# Shaping a nanobody interface against HNS binding protein

## The target and its site

The target is HNS binding protein, represented here by a sequence that may be a single domain of it.

Target sequence: MTFAEELRQIAKESQDKVANDFISIFRKVAIAAAENGKDAVNMAVSEKEYEEGNRAKISEFLRAEKFTSFTWNYDWQESKPMLYVKF

The site combines one face of a helix with a neighboring strand and nearby loops. The binder is a nanobody of 123 residues, whose three variable loops are called CDR1, CDR2 and CDR3.

Starting design: EVQLLESGGGEVQPGGSLRLSCAASGFTFSDYAMSWYRQAPGKQREWVSTIDEGGLTYYAESVKGRFTISRDNAKNTLYLQMSSLRAEDTAVYYCAKEPDSGSPIVYEDDDYWGQGTLVTVKP

Here is the predicted structure of the unmutated complex.
Amino acid sequence: MTFAEELRQIAKESQDKVANDFISIFRKVAIAAAENGKDAVNMAVSEKEYEEGNRAKISEFLRAEKFTSFTWNYDWQESKPMLYVKF
Amino acid sequence: EVQLLESGGGEVQPGGSLRLSCAASGFTFSDYAMSWYRQAPGKQREWVSTIDEGGLTYYAESVKGRFTISRDNAKNTLYLQMSSLRAEDTAVYYCAKEPDSGSPIVYEDDDYWGQGTLVTVKP
């Protein structure tokens, strides 16, 4: 394994952890929204989740689960990155 | 060993307020997301709110705007400020430590739950 390959593996493992933490929260929020008759969630995400590599991994999950309408935004009033997912 | 001790429950009139507390020990409190769940008689336990390690908060749609979750990492304590309480909020409220890695949620793992505190909103 080259040093570059090692660095890519470390980054992948970090992104997998961030994605798994997101998925845990997303399931709670989305299920509760669906039980309340909603067809979308608009949720805050961490600055870590909003980083380019981590957003890509989360977006990959959403596509794999057939969420075809989702948007990453920044809420300037609350200074928070946001993720909108229609289902 | 993880220990979670809820307090602050009681009886209130509709529209009233209560503040729940959860004292935590046996783990590095600041490293974990923490949640409140509730269970009404004859119903399954339901998720109420989560606060993550960085302080981001999430709420079930049924409690948004009425409940506020917070944490004090220096005191290893989780809080739930409840206001505009309704009869349907009557339940035993449980503090929970979330798993370290976004693994599928297992709500029946008693090692990560407190004993609960009863909130009764009078008719």

Residues are numbered sequentially along each chain, without an antibody numbering scheme. All structures and outcomes here are computed predictions, and none has been tested by experiment.

The target's I25 and V29 on the helix, M43 and A44 on the strand, and V45 just beyond it form a hydrophobic patch. Around it lie polar and charged target residues, including N20, D21, S24, K28 and E49. In the starting model, the nanobody covers the patch mainly with CDR2, while its framework residues W47 and E61 lie farther along the helix. Each trial is compared with the working design, meaning the best design up to that point.

## CDR2 and the target's hydrophobic patch

Trial 1 makes the replacements L56K+G102N+I105F. The binder's L56 rests against target A44, V45 and S46, whereas G102 and I105 in CDR3 have no consistent partner. The variant is strongly disfavored by the calculation, and the starting design is kept. No reliable binding position emerges. A charged lysine may be a poor substitute for leucine on a largely nonpolar surface, but this trial cannot separate the three changes.

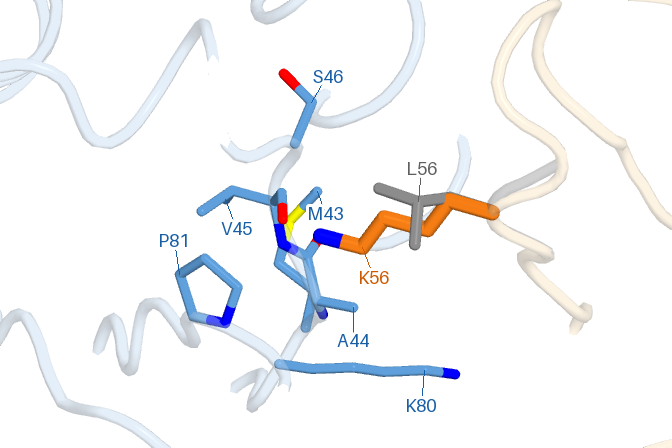
L56K is laid onto the earlier pose near target A44, V45 and S46, with the old side chain gray, the new one orange and target residues blue. In every panel, a dashed line is a polar contact in that particular model; the text follows the consensus of the predictions, so the two can differ.

Trial 2 reverses a charge in CDR2 with D52K, replacing an aspartate that makes no lasting contact with the target. Predicted affinity is higher, and the variant becomes the working design. K52 lies against target I25 and forms a salt bridge with target E49. Lysine probably suits this spot because its hydrocarbon stem can cover a nonpolar residue while its charged tip reaches an acid. Elsewhere, binder Y37 gains a hydrogen bond to target K28, the G102 backbone gains one to target N20, and binder E53 no longer sits close to the like charge of target D21.

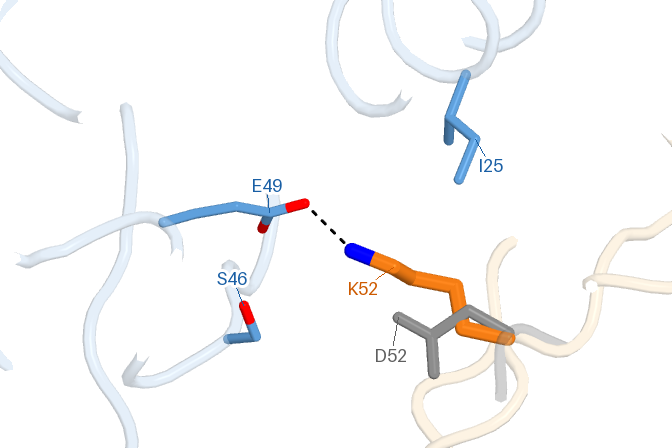
D52K is shown with target I25, S46 and E49.

Trial 3 combines M34I+L56K+Y107P. Of the original residues, only L56 engages the target, along A44 to S46. This combination underperforms badly in silico, and the nanobody cannot be placed with confidence. Suspicion falls on L56K, which is shared with trial 1, although the other replacements could alter the shapes of CDR1 and CDR3.

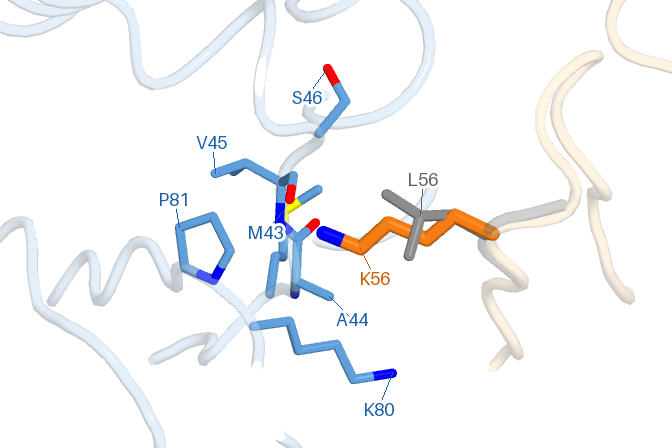
L56K is superimposed on the earlier pose beside target M43 through S46.

In trial 4, K52D+L56K changes both the lysine that meets target I25 and E49 and the leucine that covers target A44 to S46. Predicted affinity is far lower, with no dependable model of the complex. This variant differs from the starting design only by L56K, and that design does have a defined interface. The comparison suggests that lysine at 56 is harmful in itself, beyond the cost of giving up the salt bridge at 52.

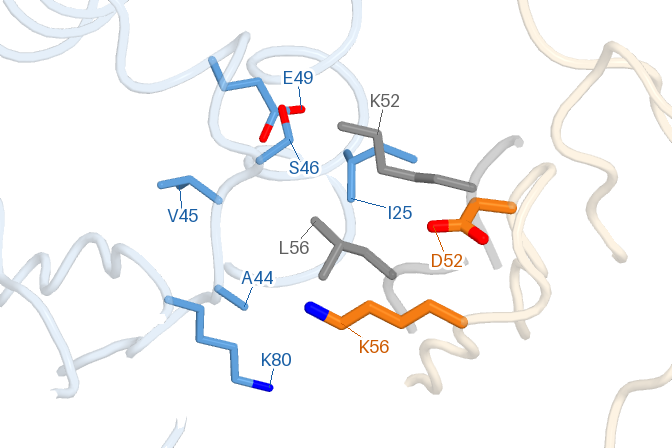
K52D+L56K appears with target I25, A44, V45, S46 and E49.

Trial 5 introduces Y58L+G102D. The binder's Y58 nestles against target I25, V29 and M43 and makes a hydrogen bond to the backbone of target A44. The backbone of G102 bonds to target N20 and D21. The calculation heavily disfavors the pair and finds no convincing arrangement of the two proteins. Either change could be responsible, since leucine lacks the tyrosine's ring and hydroxyl, and aspartate brings negative charge toward target D21.

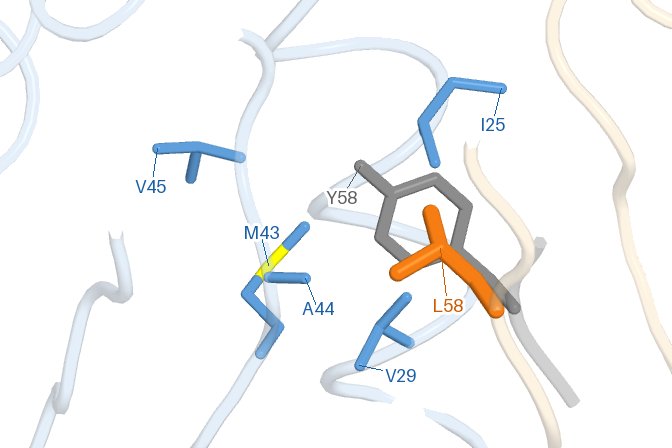
Y58L is drawn among target I25, V29, M43 and A44.

Trial 6, Y58T+G102P+S103D, alters the same tyrosine on the hydrophobic patch and the same glycine beside target N20 and D21, along with a serine that grazes N20. In silico, it underperforms by a wide margin, and its contacts cannot be assigned. Threonine is probably too short to fill the tyrosine's place. Proline also removes a backbone hydrogen bond donor and D103 adds an acid, so the cause may be shared.

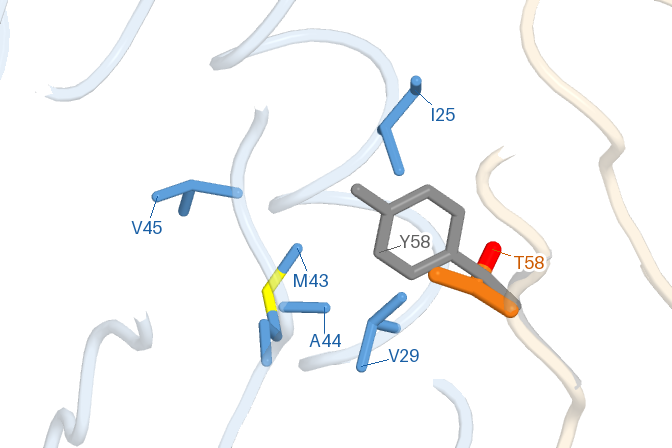
Y58T is overlaid on the earlier pose, facing target I25, V29 and M43.

## Contacts around target I25, K28 and E49

Trial 7 makes the replacements S35N+D110E. S35 in CDR1 only brushes target K28, and D110 in CDR3 has no regular target contact. The variant is favored by the calculation, so both replacements join K52 in the working design. N35 still only brushes K28, and E110 finds no partner. Binder E98 gains a hydrogen bond to target S24, while the bonds from Y37 to target K28 and from G102 to target N20 disappear. These contacts do not clearly explain the gain, and neither replacement can be credited alone.

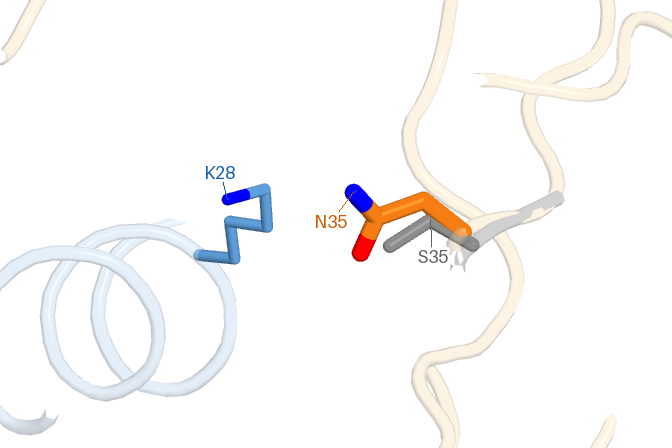
S35N is shown beside target K28.

Trial 8 applies N35E+K52M, changing the asparagine at the edge of target K28 and the lysine that spans target I25 and E49. Predicted affinity is lower. E35 forms a salt bridge with K28, but M52 loses steady contact with the target and the nanobody shifts. Although binder Y37 and Y58 pick up contacts, E98 loses its links to target S24 and K28 and ends up near the negative charge of target D21. The new salt bridge apparently fails to repay the interactions given up.

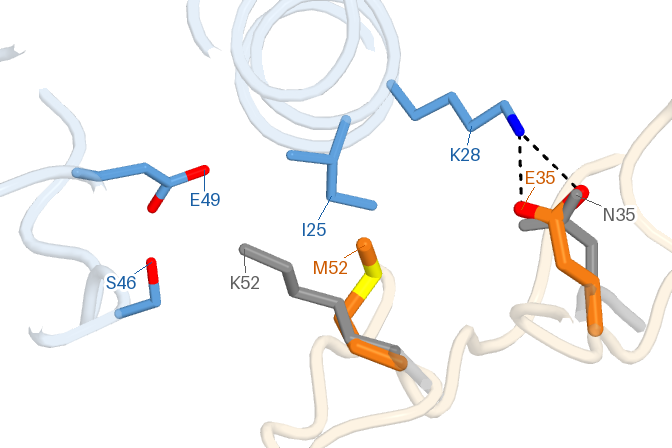
N35E+K52M is shown with target I25, K28, S46 and E49.

Trial 9 is the single replacement Y58M, at the tyrosine that touches target I25, V29 and M43 and bonds to the A44 backbone. The variant greatly underperforms the working design in silico. Methionine reaches the same hydrophobic residues, but the hydrogen bond is gone, and binder L56 loses contact with target S46. Hydrophobic contact alone therefore seems insufficient here. A rigid ring carrying a hydroxyl may be what aligns CDR2 with the target's strand.

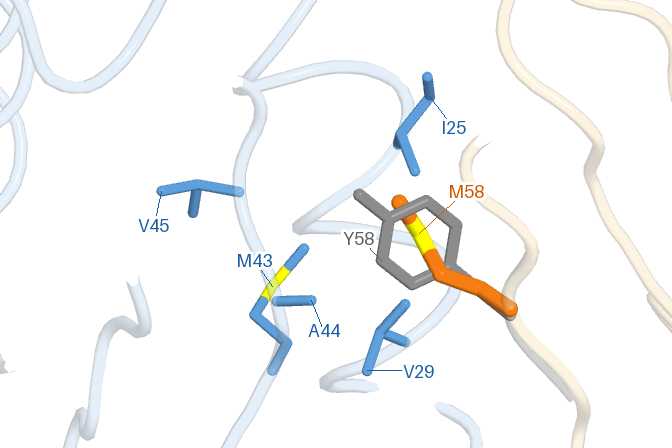
Y58M appears against target I25, V29, M43 and A44.

In trial 10, K52Y replaces the lysine that lies on target I25 and pairs with target E49. Predicted affinity is much lower. Y52 nevertheless touches target I25, S46 and E49 and forms a hydrogen bond with E49, while binder Y58 adds contact with target A44. The likely lesson is that positive charge matters at position 52, and that broader contact with a neutral hydrogen bond does not replace it.

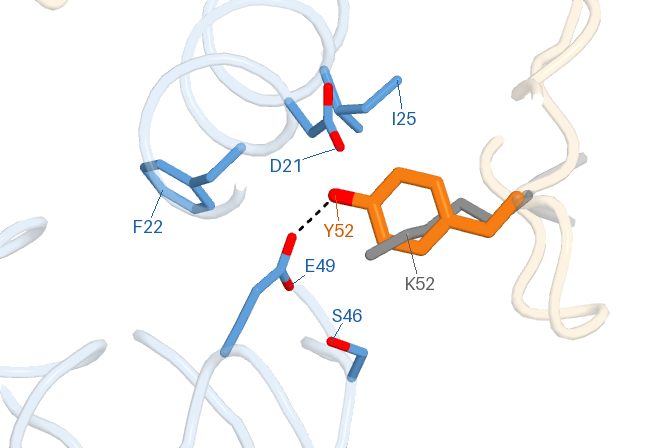
K52Y is drawn with target I25, S46 and E49.

## CDR3, CDR2 and the target helix

Trial 11 combines K52D+E98H+G102S. Beforehand, K52 meets target I25 and E49, E98 has a hydrogen bond to target S24 and a salt bridge with target K28, and G102 lightly touches target N20. The calculation strongly disfavors this variant and leaves its binding position unresolved. Removing the charges that pair with E49 and K28 is a plausible cause, although the share of each replacement is unknown.

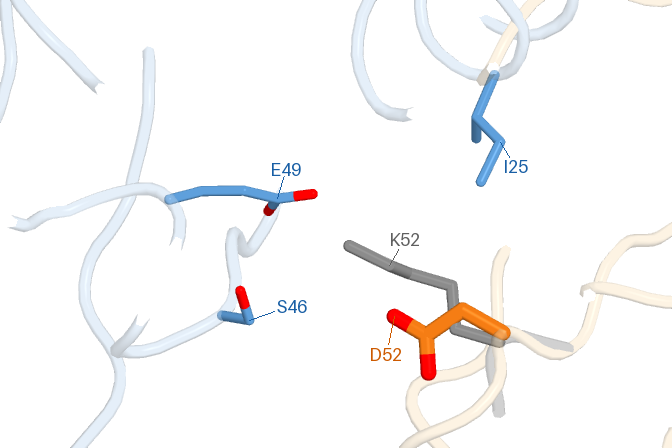
K52D is laid onto the earlier pose near target I25, S46 and E49.

Trial 12 enlarges a CDR3 side chain through S101W. The serine makes only glancing contact with target K17, N20 and D21. Predicted affinity is essentially unchanged, and the working design keeps S101. The tryptophan lies against target N20 and S24, with a hydrogen bond to S24 and a backbone hydrogen bond to target D21. These additions bring no clear benefit, perhaps because the polar groups involved are about as well satisfied by water.

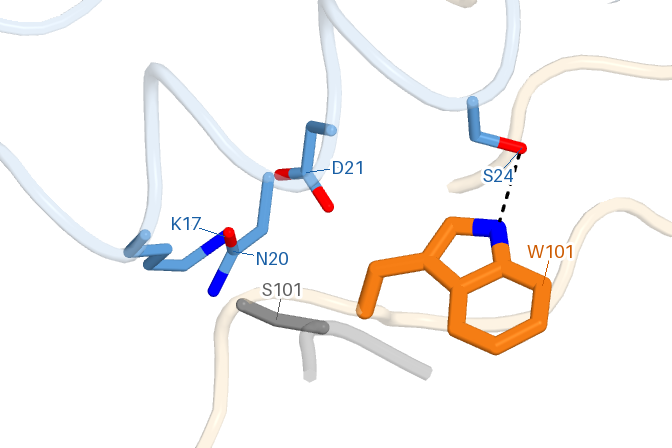
S101W is shown alongside target K17, N20, D21 and S24.

Trial 13 introduces T50V+Y107W. T50 in CDR2 sits against target I25, while Y107 has no persistent target contact. The calculation rates the variant about level with the working design, and neither replacement is carried forward. V50 keeps the contact with I25, and W107 remains unengaged. Valine and threonine have nearly the same shape, which suggests that the hydroxyl at position 50 is dispensable.

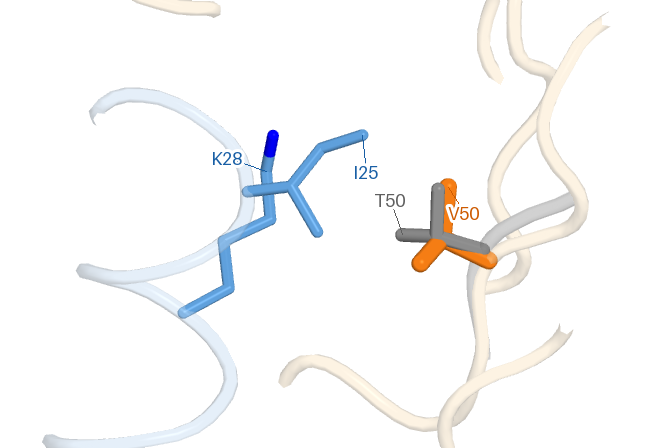
T50V appears with target I25 and K28.

Trial 14, T50W+Y107W, again changes the threonine on target I25 and the unengaged tyrosine. This variant underperforms severely in silico and yields no trustworthy complex. Because it differs from the previous variant only at position 50, the loss can be traced to W50. The space against I25 probably accommodates a small branched side chain but not a bulky indole ring.

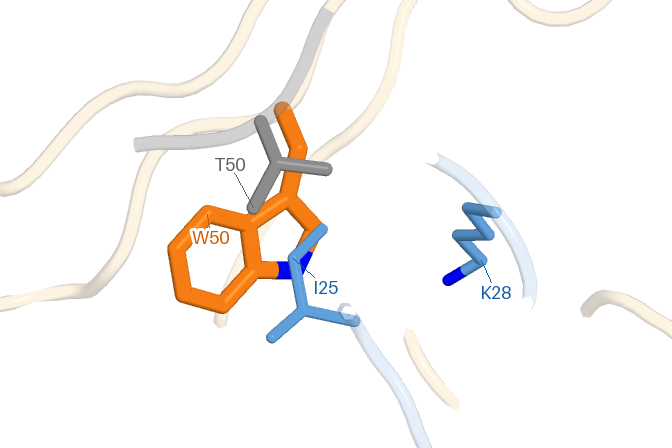
T50W is drawn next to target I25 and K28.

Trial 15 changes CDR3 with E98W+V106G+Y107P. E98 bonds to target S24 and pairs with target K28, whereas V106 and Y107 make no stable contact. The variant outperforms the working design in silico, and all three replacements are carried forward. W98 gives up the salt bridge, but spreads across target D21, S24 and I25 and forms a hydrogen bond with D21. Tryptophan may suit this boundary because its ring covers nonpolar surface while its NH can donate to an acid. G106 and P107 have no steady target partners, yet they could reshape the loop, so the gain belongs to the combination.

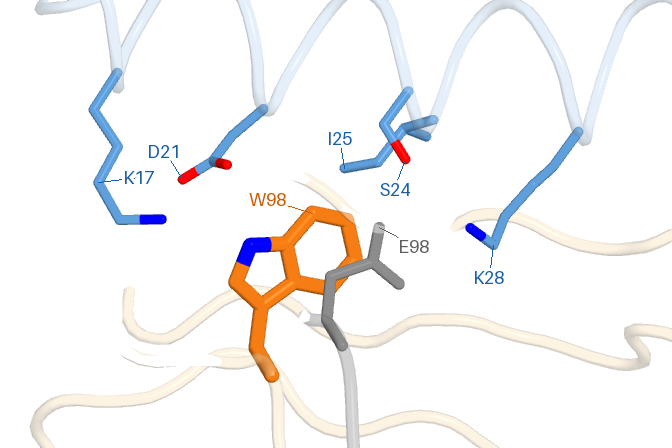
E98W is shown among target D21, S24, I25 and K28.

Trial 16 makes the replacements Y58G+W98L+S103R. Y58 covers the hydrophobic patch and bonds to target A44, and W98 covers target D21, S24 and I25. In the current working design, S103 rests on target N20 and has a hydrogen bond to D21. Predicted affinity falls steeply, and no binding position is well supported. Losing both aromatic side chains probably strips away much of the contact surface, while the arginine's effect cannot be separated.

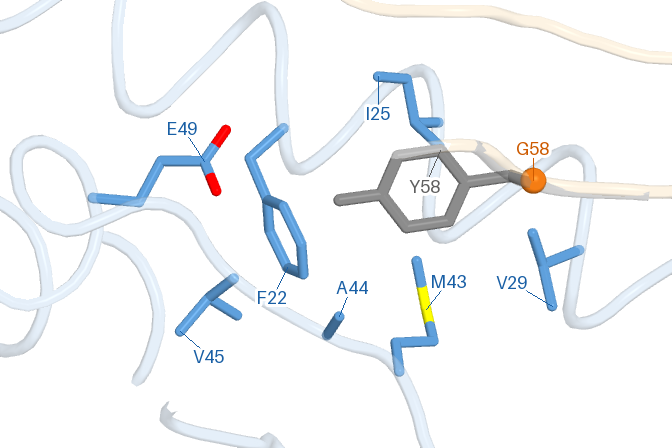
Y58G is superimposed on the earlier pose with target I25, V29, M43 and A44.

In trial 17, W98L+I105M replaces the tryptophan on target D21, S24 and I25 and an isoleucine that now leans on target R27. The pair is disfavored by the calculation. L98 retains contact only with D21 and makes no hydrogen bond, and M105 scarcely reaches R27, although binder Y37 gains contact with target K28. Reduced coverage of the helix is the likely cost, and either replacement may contribute.

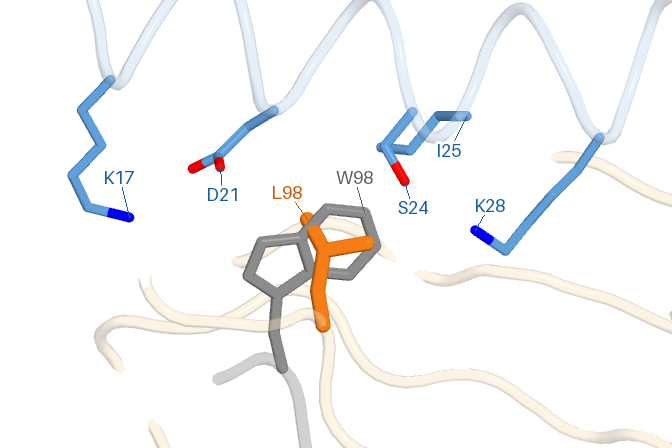
W98L appears beside target D21, S24, I25 and K28.

Trial 18 applies T50P alone, at the threonine adjoining target I25. Predicted affinity is far lower, and the nanobody's placement becomes uncertain. Since valine is tolerated here, loss of the hydroxyl is an unlikely explanation. Proline restricts the backbone and lacks an amide hydrogen, so it may distort the start of CDR2.

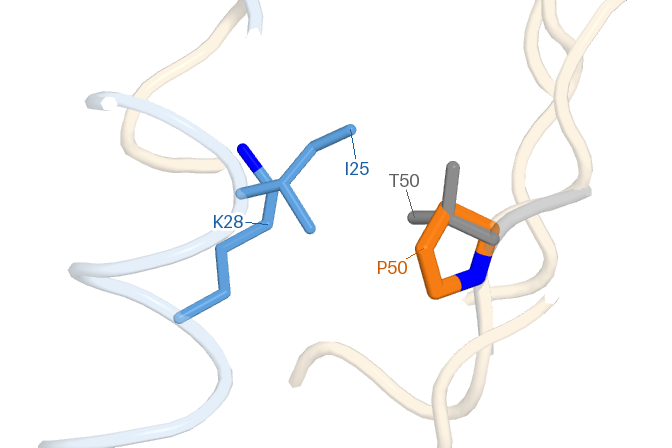
T50P is overlaid on the earlier pose near target I25 and K28.

Trial 19 combines T50D+L56W+G102R. T50 contacts target I25, L56 lies along target A44 to S46, and G102 skims target K17 and D21. The variant is heavily disfavored by the calculation, with no credible complex to inspect. A charge placed against I25, crowding at position 56 or reduced flexibility in CDR3 could each be responsible.

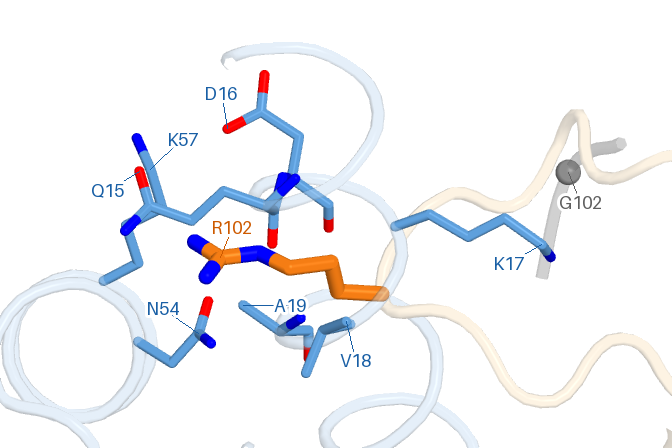
G102R is laid onto the earlier pose, with target Q15 through A19, N54 and K57 drawn.

## The whole interface

The best design overall is the variant from trial 15, which carries S35N+D52K+E98W+V106G+Y107P+D110E. Its predicted affinity is far higher than that of the starting design, and its interface is modelled with confidence.

Final design: EVQLLESGGGEVQPGGSLRLSCAASGFTFSDYAMNWYRQAPGKQREWVSTIKEGGLTYYAESVKGRFTISRDNAKNTLYLQMSSLRAEDTAVYYCAKWPDSGSPIGPEDEDYWGQGTLVTVKP

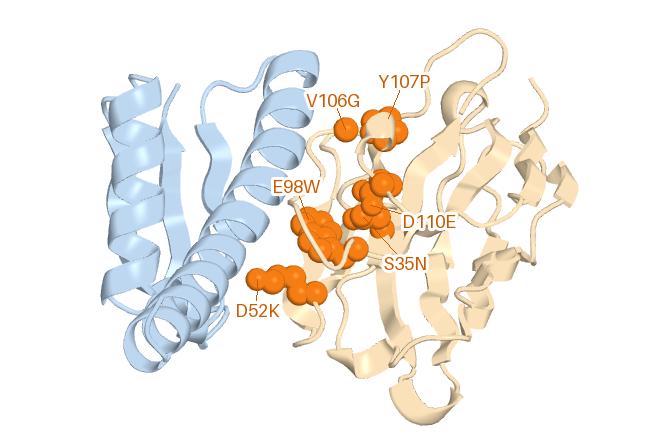
The final complex is shown with the target pale blue, the binder pale orange and the side chains that differ from the start as orange spheres.

The predictions favor a binder whose CDR2 fits the target's hydrophobic patch closely and satisfies the polar groups at its edge. Position 50 suits a small branched residue, threonine or valine, against target I25. Position 52 suits lysine, which touches I25 and pairs with target E49. Leucine at 56 covers target A44 to S46, and tyrosine at 58 combines contact with target I25, V29 and M43 with a hydrogen bond to the A44 backbone.

Along the helix, the favored CDR3 has tryptophan at 98, accompanied by G106 and P107. In that loop, S103 meets target N20 and D21, the P104 backbone bonds to target S24 and K28, and I105 rests on target R27. The framework completes the interface, with W47 on target K28 and V29 and E61 on target A33, N36 and K38, although no trial varies these two positions.

The predictions argue against tryptophan or proline at binder position 50, loss of the positive charge at 52, lysine at 56 and removal of the tyrosine at 58. They also give no automatic reward for extra contacts, and appear instead to favor side chains whose size, charge and hydrogen bonding match the part of the target they face.